User: How does this starting minibinder sit on its target, a DUF4162 domain-containing protein from Ktedonobacter sp.?

Target: MRSSSRWEVEAANPEQVCRLLAQVPILRSVTIEQGLVVIDAPHIRGRDLIHYLAQNNIWPESVRRGEEDLEHIFLRLTDKEAGL

Binder: SIEERIRELYRALMRLIREAEEAKGNERLQEIAKDLKEAIKTLFEKNDNGEISEEELARRLKAGVGILKIILEEAAAD

In silico complex, binder last:
Amino acid sequence: MRSSSRWEVEAANPEQVCRLLAQVPILRSVTIEQGLVVIDAPHIRGRDLIHYLAQNNIWPESVRRGEEDLEHIFLRLTDKEAGL
Amino acid sequence: SIEERIRELYRALMRLIREAEEAKGNERLQEIAKDLKEAIKTLFEKNDNGEISEEELARRLKAGVGILKIILEEAAAD
């Protein structure tokens, strides 16, 4: 459903970034997927996230809005099987 | 005391939320304020239920203050 709320942060220490961002109340989820910090935050802009990270002395390699293609949206909308 | 710090953080956060709500014509800020109010209610409920400590509640409120200050500052720079 929410195809534009995903953020992906590439950082040297993804566990540190994940712990910091998990404290933030308006970030709906913060996880690590394949070494990237993945955030669900529908109203935040990239510049807000970058600014917050910099204030906490975190300088990511990249911050990008995640894209969901139609296949991923379709899989999320249908009955999902446990991972396989 | 930890209780006094929580009150101070709550007051600071609610003041920033009000500023976001009063930003007429900026629906994004109003949605952020709405989402943050719901998140705060949830945090206090978790603290009341023992799911999070007072120290964790304070950390979460402080993070809320920090991020909302930035959001408002960046919106004003637009």
């Amino acid at each position: 459903m929410r195809s534009s709320s995903r953020w992906e942060v590439e950082a040297a220490n993804p566990e540190q970034v994940c712990r910091l961002l998990a404290q933030v109340p308006i970030l709906r989820s913060v996880t690590i997927e394949q070494g990237l910090v993945v955030i669900d935050a529908p109203h935040i802009r990239g510049r807000d996230l970058i600014h917050y990270l910099a204030q906490n002395n975190i300088w990511p390699e990249s911050v990008r809005r995640g894209e969901e293609d139609l296949e991923h949206i379709f899989l999320r909308l249908t009955d999902k099987e446990a991972g396989l | 005391s930890i209780e006094e710090r929580i009150r101070e953080l709550y007051r600071a956060l609610m003041r920033l939320i009000r500023e976001a709500e009063e930003a007429k014509g900026n629906e994004r800020l109003q949605e952020i304020a709405k989402d943050l109010k719901e998140a705060i209610k949830t945090l206090f409920e978790k603290n009341d239920n023992g799911e999070i400590s007072e120290e964790e509640l304070a950390r979460r409120l402080k993070a809320g203050v920090g991020i909302l200050k930035i959001i408002l500052e960046e919106a004003a720079a637009d």

Model: Its second and third helices form the interface. Binder Leu36, Ala39, Leu43, Ala63 and Ile67 cover the target's Val24–Ile26 loop, while binder Ile70 rests on the helix bearing target Tyr52. Binder Arg28, Asp35, Glu74 and Asp78 form salt bridges. All structures and outcomes here are computed, and none has been confirmed by experiment.

User: What happens in the first trial, D78R?

Model: Predicted binding is greatly reduced. Binder Asp78 pairs with target Arg45 and Arg47, whereas arginine finds no stable partner, probably because it brings positive charge to a positive patch.

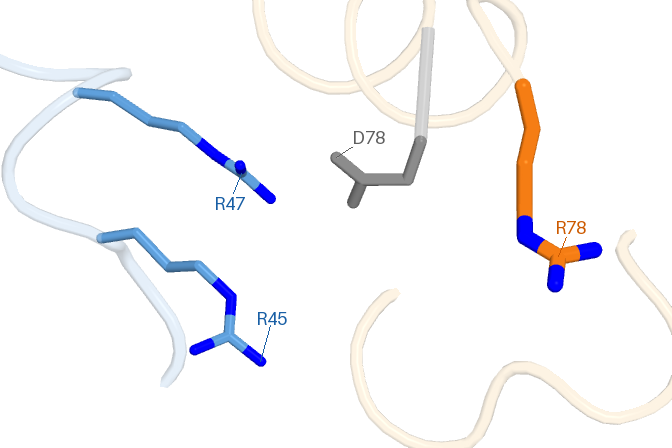
D78R near target Arg45 and Arg47, with the old side chain gray, the new one orange and target residues blue. Only one of the repeated predictions is pictured each time, with dashes for its possible hydrogen bonds; the text goes by what most predictions agree on, which may be fewer bonds.

User: What about L43Y, I70M and I71V together?

Model: Computed binding goes down sharply. In the parent, the best design so far, these positions touch target Pro25 and the Asp48–Gln55 helix. The variant cannot be placed reliably, so the cause is unclear.

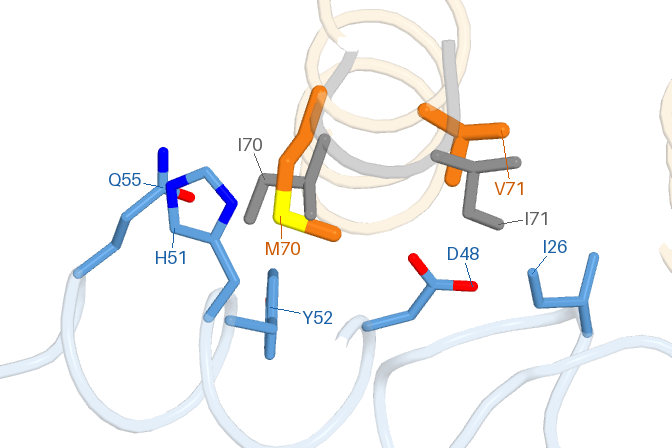
I70M and I71V near target Asp48, His51 and Tyr52.

User: And I70N alone?

Model: It is expected to reduce affinity greatly. Asparagine keeps target His51 and hydrogen-bonds to Gln55, but loses isoleucine's packing against Asp48 and Tyr52. Binder Asp78 also releases target Arg47. A polar bond seems a poor substitute for nonpolar cover here.

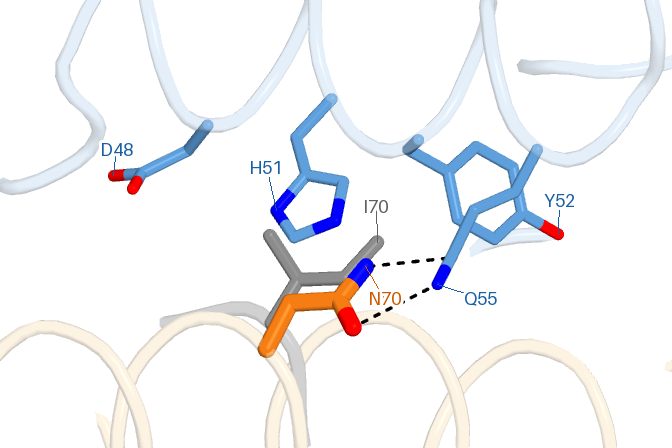
I70N beside target Asp48, His51, Tyr52 and Gln55.

User: What does I67F do?

Model: Predicted binding is improved, and this becomes the parent. Phenylalanine retains isoleucine's contacts with target Val24, Ile26 and Tyr52 and also reaches Ile44, Asp48 and Leu49. The ring probably fills this largely hydrophobic pocket more completely.

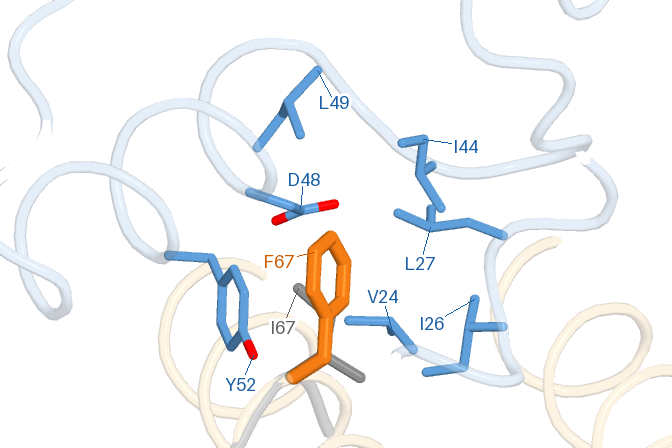
I67F among target Val24, Ile26, Ile44, Leu49 and Tyr52.

User: How do R60Q, G64S and E74D fare?

Model: Computed binding goes down. Binder Gln60 still touches target Gln23, and Ser64, like glycine, only grazes the loop. The shorter Asp74 keeps the hydrogen bond to target His51 but loses Arg45 and Arg47 and sits near negative Asp48. That repulsion may contribute, though no edit is isolated.

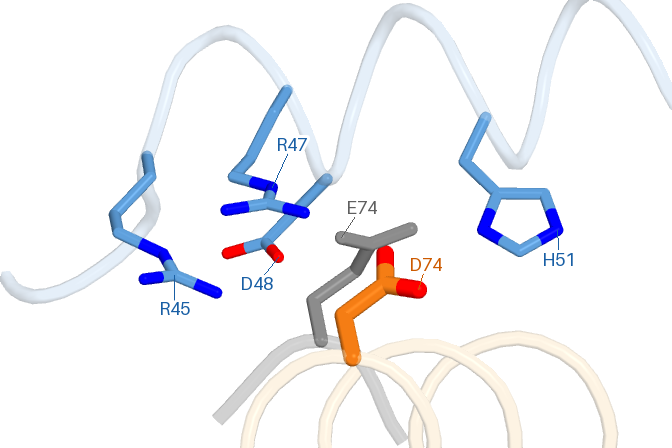
E74D near target Arg45, Arg47, Asp48 and His51.

User: What follows from R28E?

Model: A large drop in predicted binding. Binder Arg28 hydrogen-bonds to the backbone of target His43 and pairs with Asp48, despite lying near positive Arg45. Glutamate still bonds to His43 but loses the salt bridge, which likely matters.

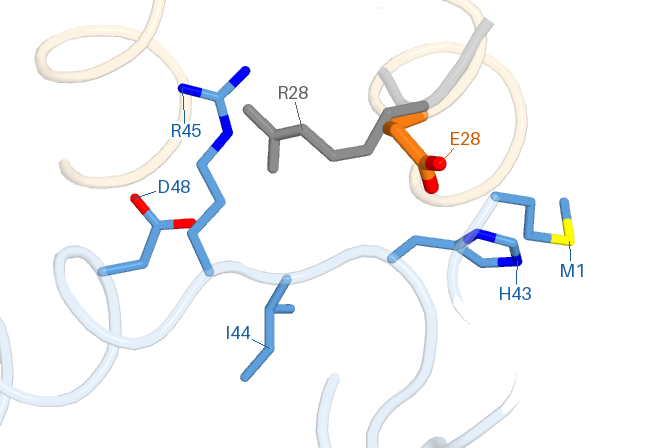
R28E near target His43, Arg45 and Asp48.

User: What about L36M, L43N and R59L?

Model: Predicted binding is essentially unchanged, so the parent stays. Binder Met36 covers target Pro25 and Ile26 as leucine does, Asn43 loosens the contact with Pro25, and position 59 still just brushes target Gln23. These positions appear to allow some variation.

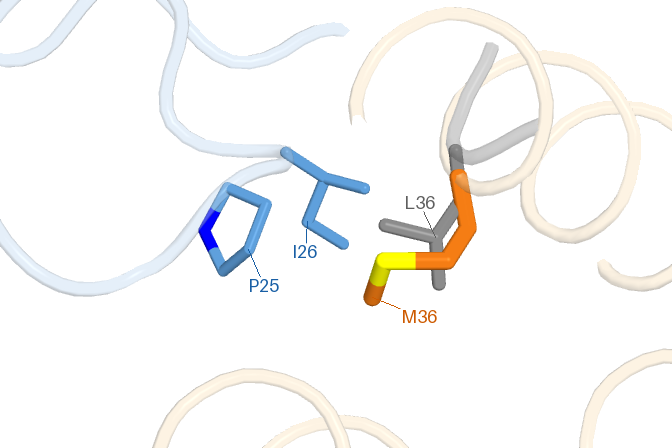
L36M beside target Pro25 and Ile26.

User: And A39W, L43R and F67W?

Model: This set is expected to reduce affinity severely. The parent's Ala39 and Leu43 lie against target Pro25, with Phe67 in the pocket. All the replacements are larger, so crowding is plausible, but the variant has no trustworthy pose to show it.

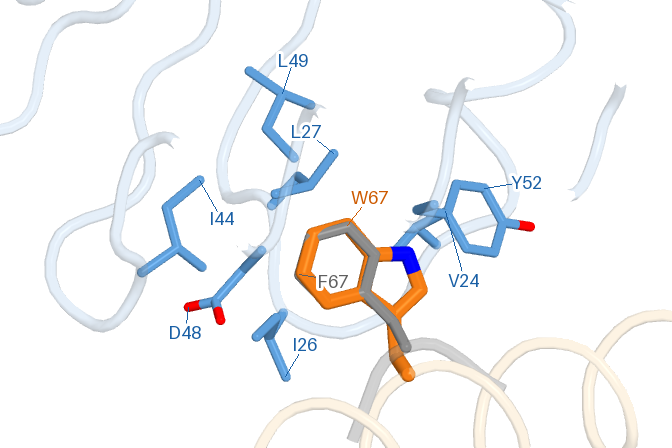
F67W with target Val24, Ile26, Ile44, Leu49 and Tyr52.

User: What does A75G do?

Model: Computed binding falls steeply. Either residue only skims target Arg45, so direct contacts explain little. Glycine may loosen the helix end, which would fit binder Asp78 losing its salt bridge to target Arg47.

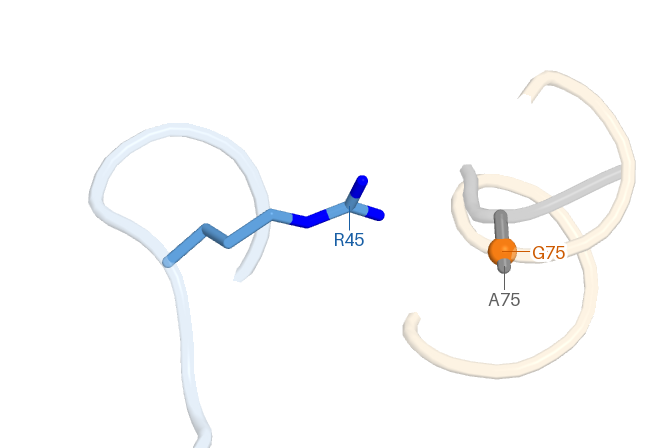
A75G near target Arg45.

User: How about R60H, A63F and L68I?

Model: Predicted binding is much reduced. Binder His60 adds a hydrogen bond to target Gln23's backbone, Phe63 reaches target Leu20, and Ile68 loses a faint contact with target Ile26. Meanwhile binder Phe67 loses target Asp48 and Leu49, suggesting that gains at the rim come at the pocket's expense.

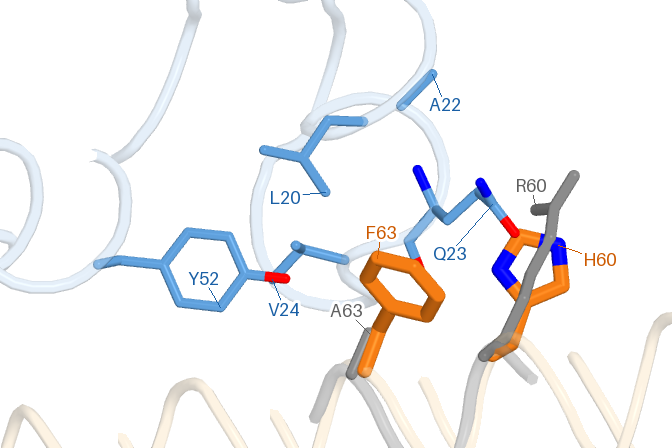
A63F and R60H near target Leu20, Gln23 and Val24.

User: What comes of D35Y, R60V and F67L?

Model: Computed binding goes far down. Binder Tyr35 trades a salt bridge with target Arg28 for packing there and on Ile26, and Val60 shifts from target Gln23 to Pro25. Binder Leu67 touches target Leu27 but misses Ile44 and Leu49. Both lost charge pairing and a less filled pocket could contribute.

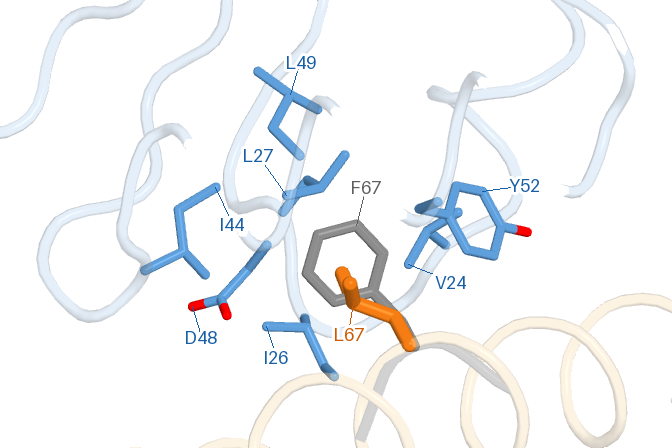
F67L among target Val24, Ile26, Leu27, Ile44 and Leu49.

User: And R60L, F67Y and D78W?

Model: They are expected to reduce affinity markedly. The edits alter the parent's contacts with target Gln23 and the pocket, and remove the acid facing Arg45 and Arg47. With no dependable pose, their effects cannot be separated.

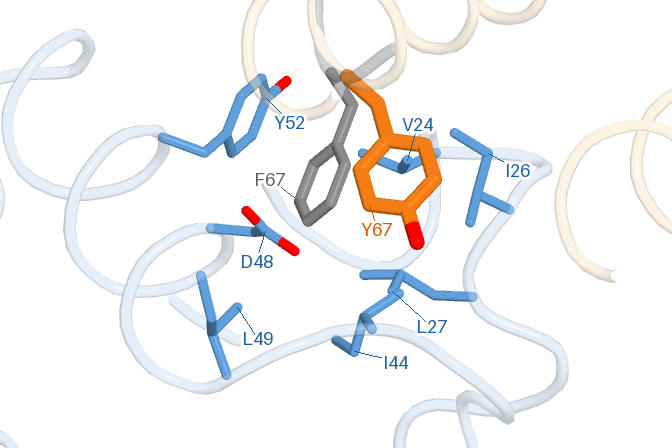
F67Y, laid onto the parent's pose, near target Val24, Ile26 and Tyr52.

User: What about I17V, L36Q and I70V?

Model: These are expected to enhance affinity, and all carry forward into the new parent. Binder position 17 has no lasting target contact either way. Binder Gln36 keeps target Ile26 but leaves Pro25, while Val70 keeps target Asp48, His51 and Tyr52 but leaves Gln55. The contacts do not explain the gain.

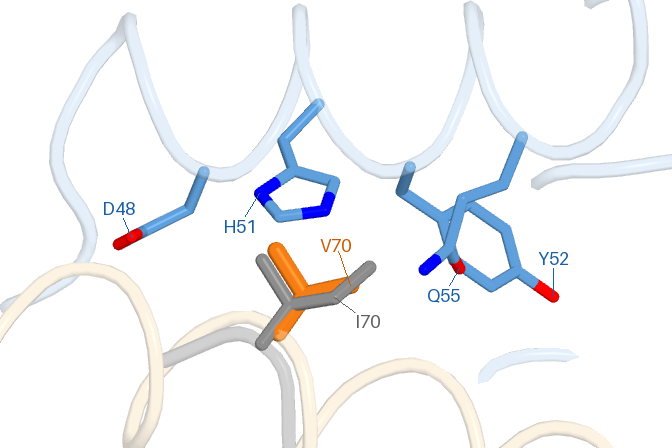
I70V beside target Asp48, His51, Tyr52 and Gln55.

User: How do R28A, I71R and E74N fare?

Model: Predicted binding is heavily reduced. Binder Ala28 gives up the bonds to target His43 and Asp48. Binder Arg71 takes them over, where isoleucine simply touches Asp48, but also lies near positive target Arg45. Binder Asn74 loses the salt bridge to target Arg47 and hydrogen-bonds to Asp48 and His51. Relocating the arginine apparently does not compensate.

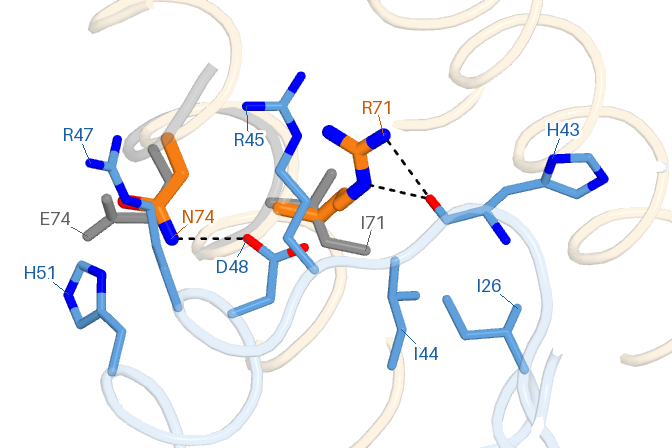
E74N and I71R near target His43, Arg45, Arg47, Asp48 and His51.

User: What happens with R59L, A63E and E74R?

Model: Computed binding goes down substantially. Binder Leu59 settles against target Gln23, and Glu63 adds a hydrogen bond to target Tyr52. Binder Arg74, however, faces target Arg47 with like charge in place of a salt bridge. That repulsion, or an acid beside target Val24, may be costly.

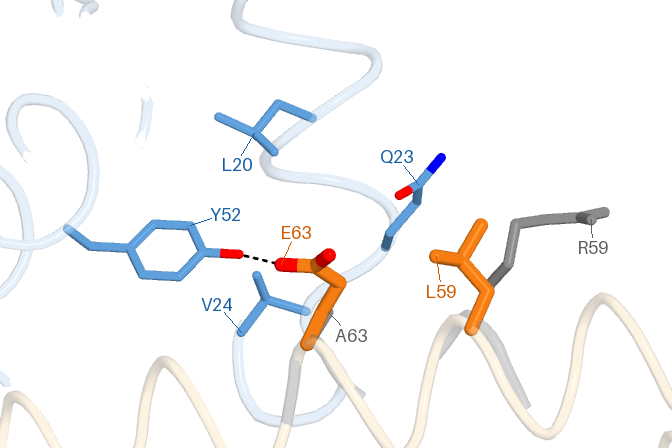
A63E and R59L near target Gln23, Val24 and Tyr52.

User: And R28E, A39V and V70I?

Model: Predicted binding is far weaker. Binder Val39 still meets target Pro25, and Ile70 regains target Gln55. Binder Glu28 loses target Asp48 and hardly reaches His43, while binder Asp35 loses target Arg28. R28E is the leading suspect, given its earlier effect alone.

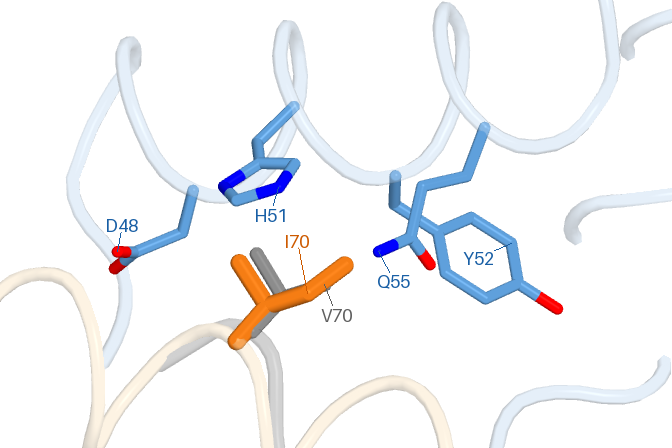
V70I beside target Asp48, His51, Tyr52 and Gln55.

User: What about E31W, A63G and F67Y?

Model: The combination is expected to reduce affinity considerably. Binder Trp31 keeps target His43, but Gly63 loses alanine's packing on target Gln23 and Val24. Binder Tyr67 stays in the pocket without touching target Asp48. A helix loosened by glycine or a poorly accommodated hydroxyl could be responsible.

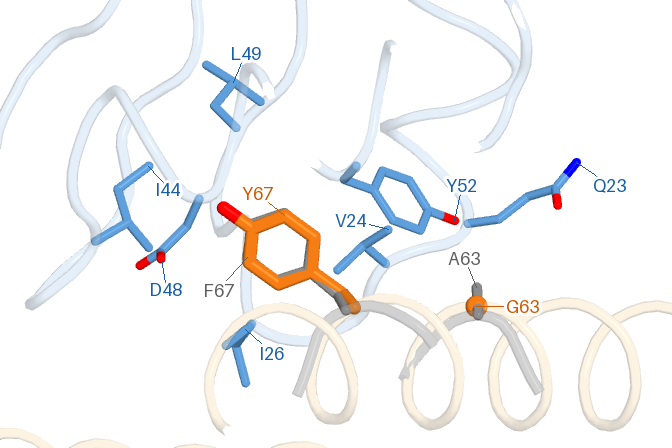
F67Y and A63G near target Gln23, Val24, Asp48 and Tyr52.

User: What do L43F, A63V and V70I do?

Model: Computed binding drops sharply. Each position keeps its partners, and binder Ile70 adds target Gln55. Yet binder Arg60 loses target Gln23, and Phe67 loses target Leu49. The extra bulk may prevent the helix from seating closely.

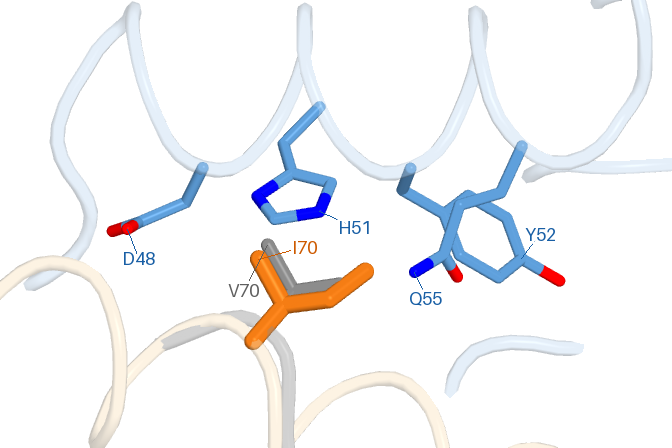
V70I near target Asp48, His51, Tyr52 and Gln55.

User: And E74N alone?

Model: Predicted binding is about the same, and the parent is kept. Asparagine gives up glutamate's salt bridge to target Arg47 and bond to Arg45's backbone, but still touches Arg47 and hydrogen-bonds to His51 and now Asp48. The charge seems dispensable, which points to R28A, I71R or both in the earlier combined trial.

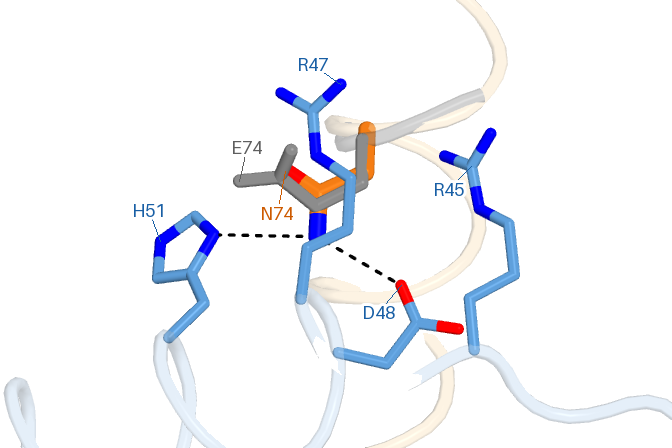
E74N near target Arg45, Arg47, Asp48 and His51.

User: Which design comes out best?

Model: The one carrying I17V, L36Q, I67F and I70V. Its predicted binding is greatly improved over the start, with a confidently modelled interface.

Final binder: SIEERIRELYRALMRLVREAEEAKGNERLQEIAKDQKEAIKTLFEKNDNGEISEEELARRLKAGVGFLKVILEEAAAD

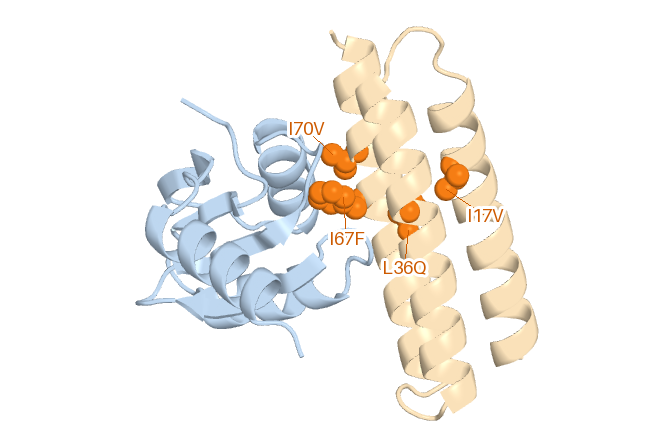
The final complex, target pale blue and binder pale orange, with side chains that differ from the start as orange spheres.

User: What does this target want from a binder?

Model: The predictions favor phenylalanine at binder position 67, filling the pocket around target Val24, Ile26, Ile44, Leu49 and Tyr52, and a compact nonpolar residue at 70, against target His51 and Tyr52. Around that core, they favor binder Arg28 for target His43 and Asp48, and binder Asp78 for target Arg45. Binder position 74 takes glutamate or asparagine, both hydrogen-bonding to target His51, while 36 appears flexible.

They disfavor charge reversal at binder positions 28 and 78, asparagine at 70 and glycine at 75. More tentatively, since the evidence comes from combined edits, they favor keeping binder Ala39 and Ala63 and avoiding leucine, tyrosine or tryptophan at 67.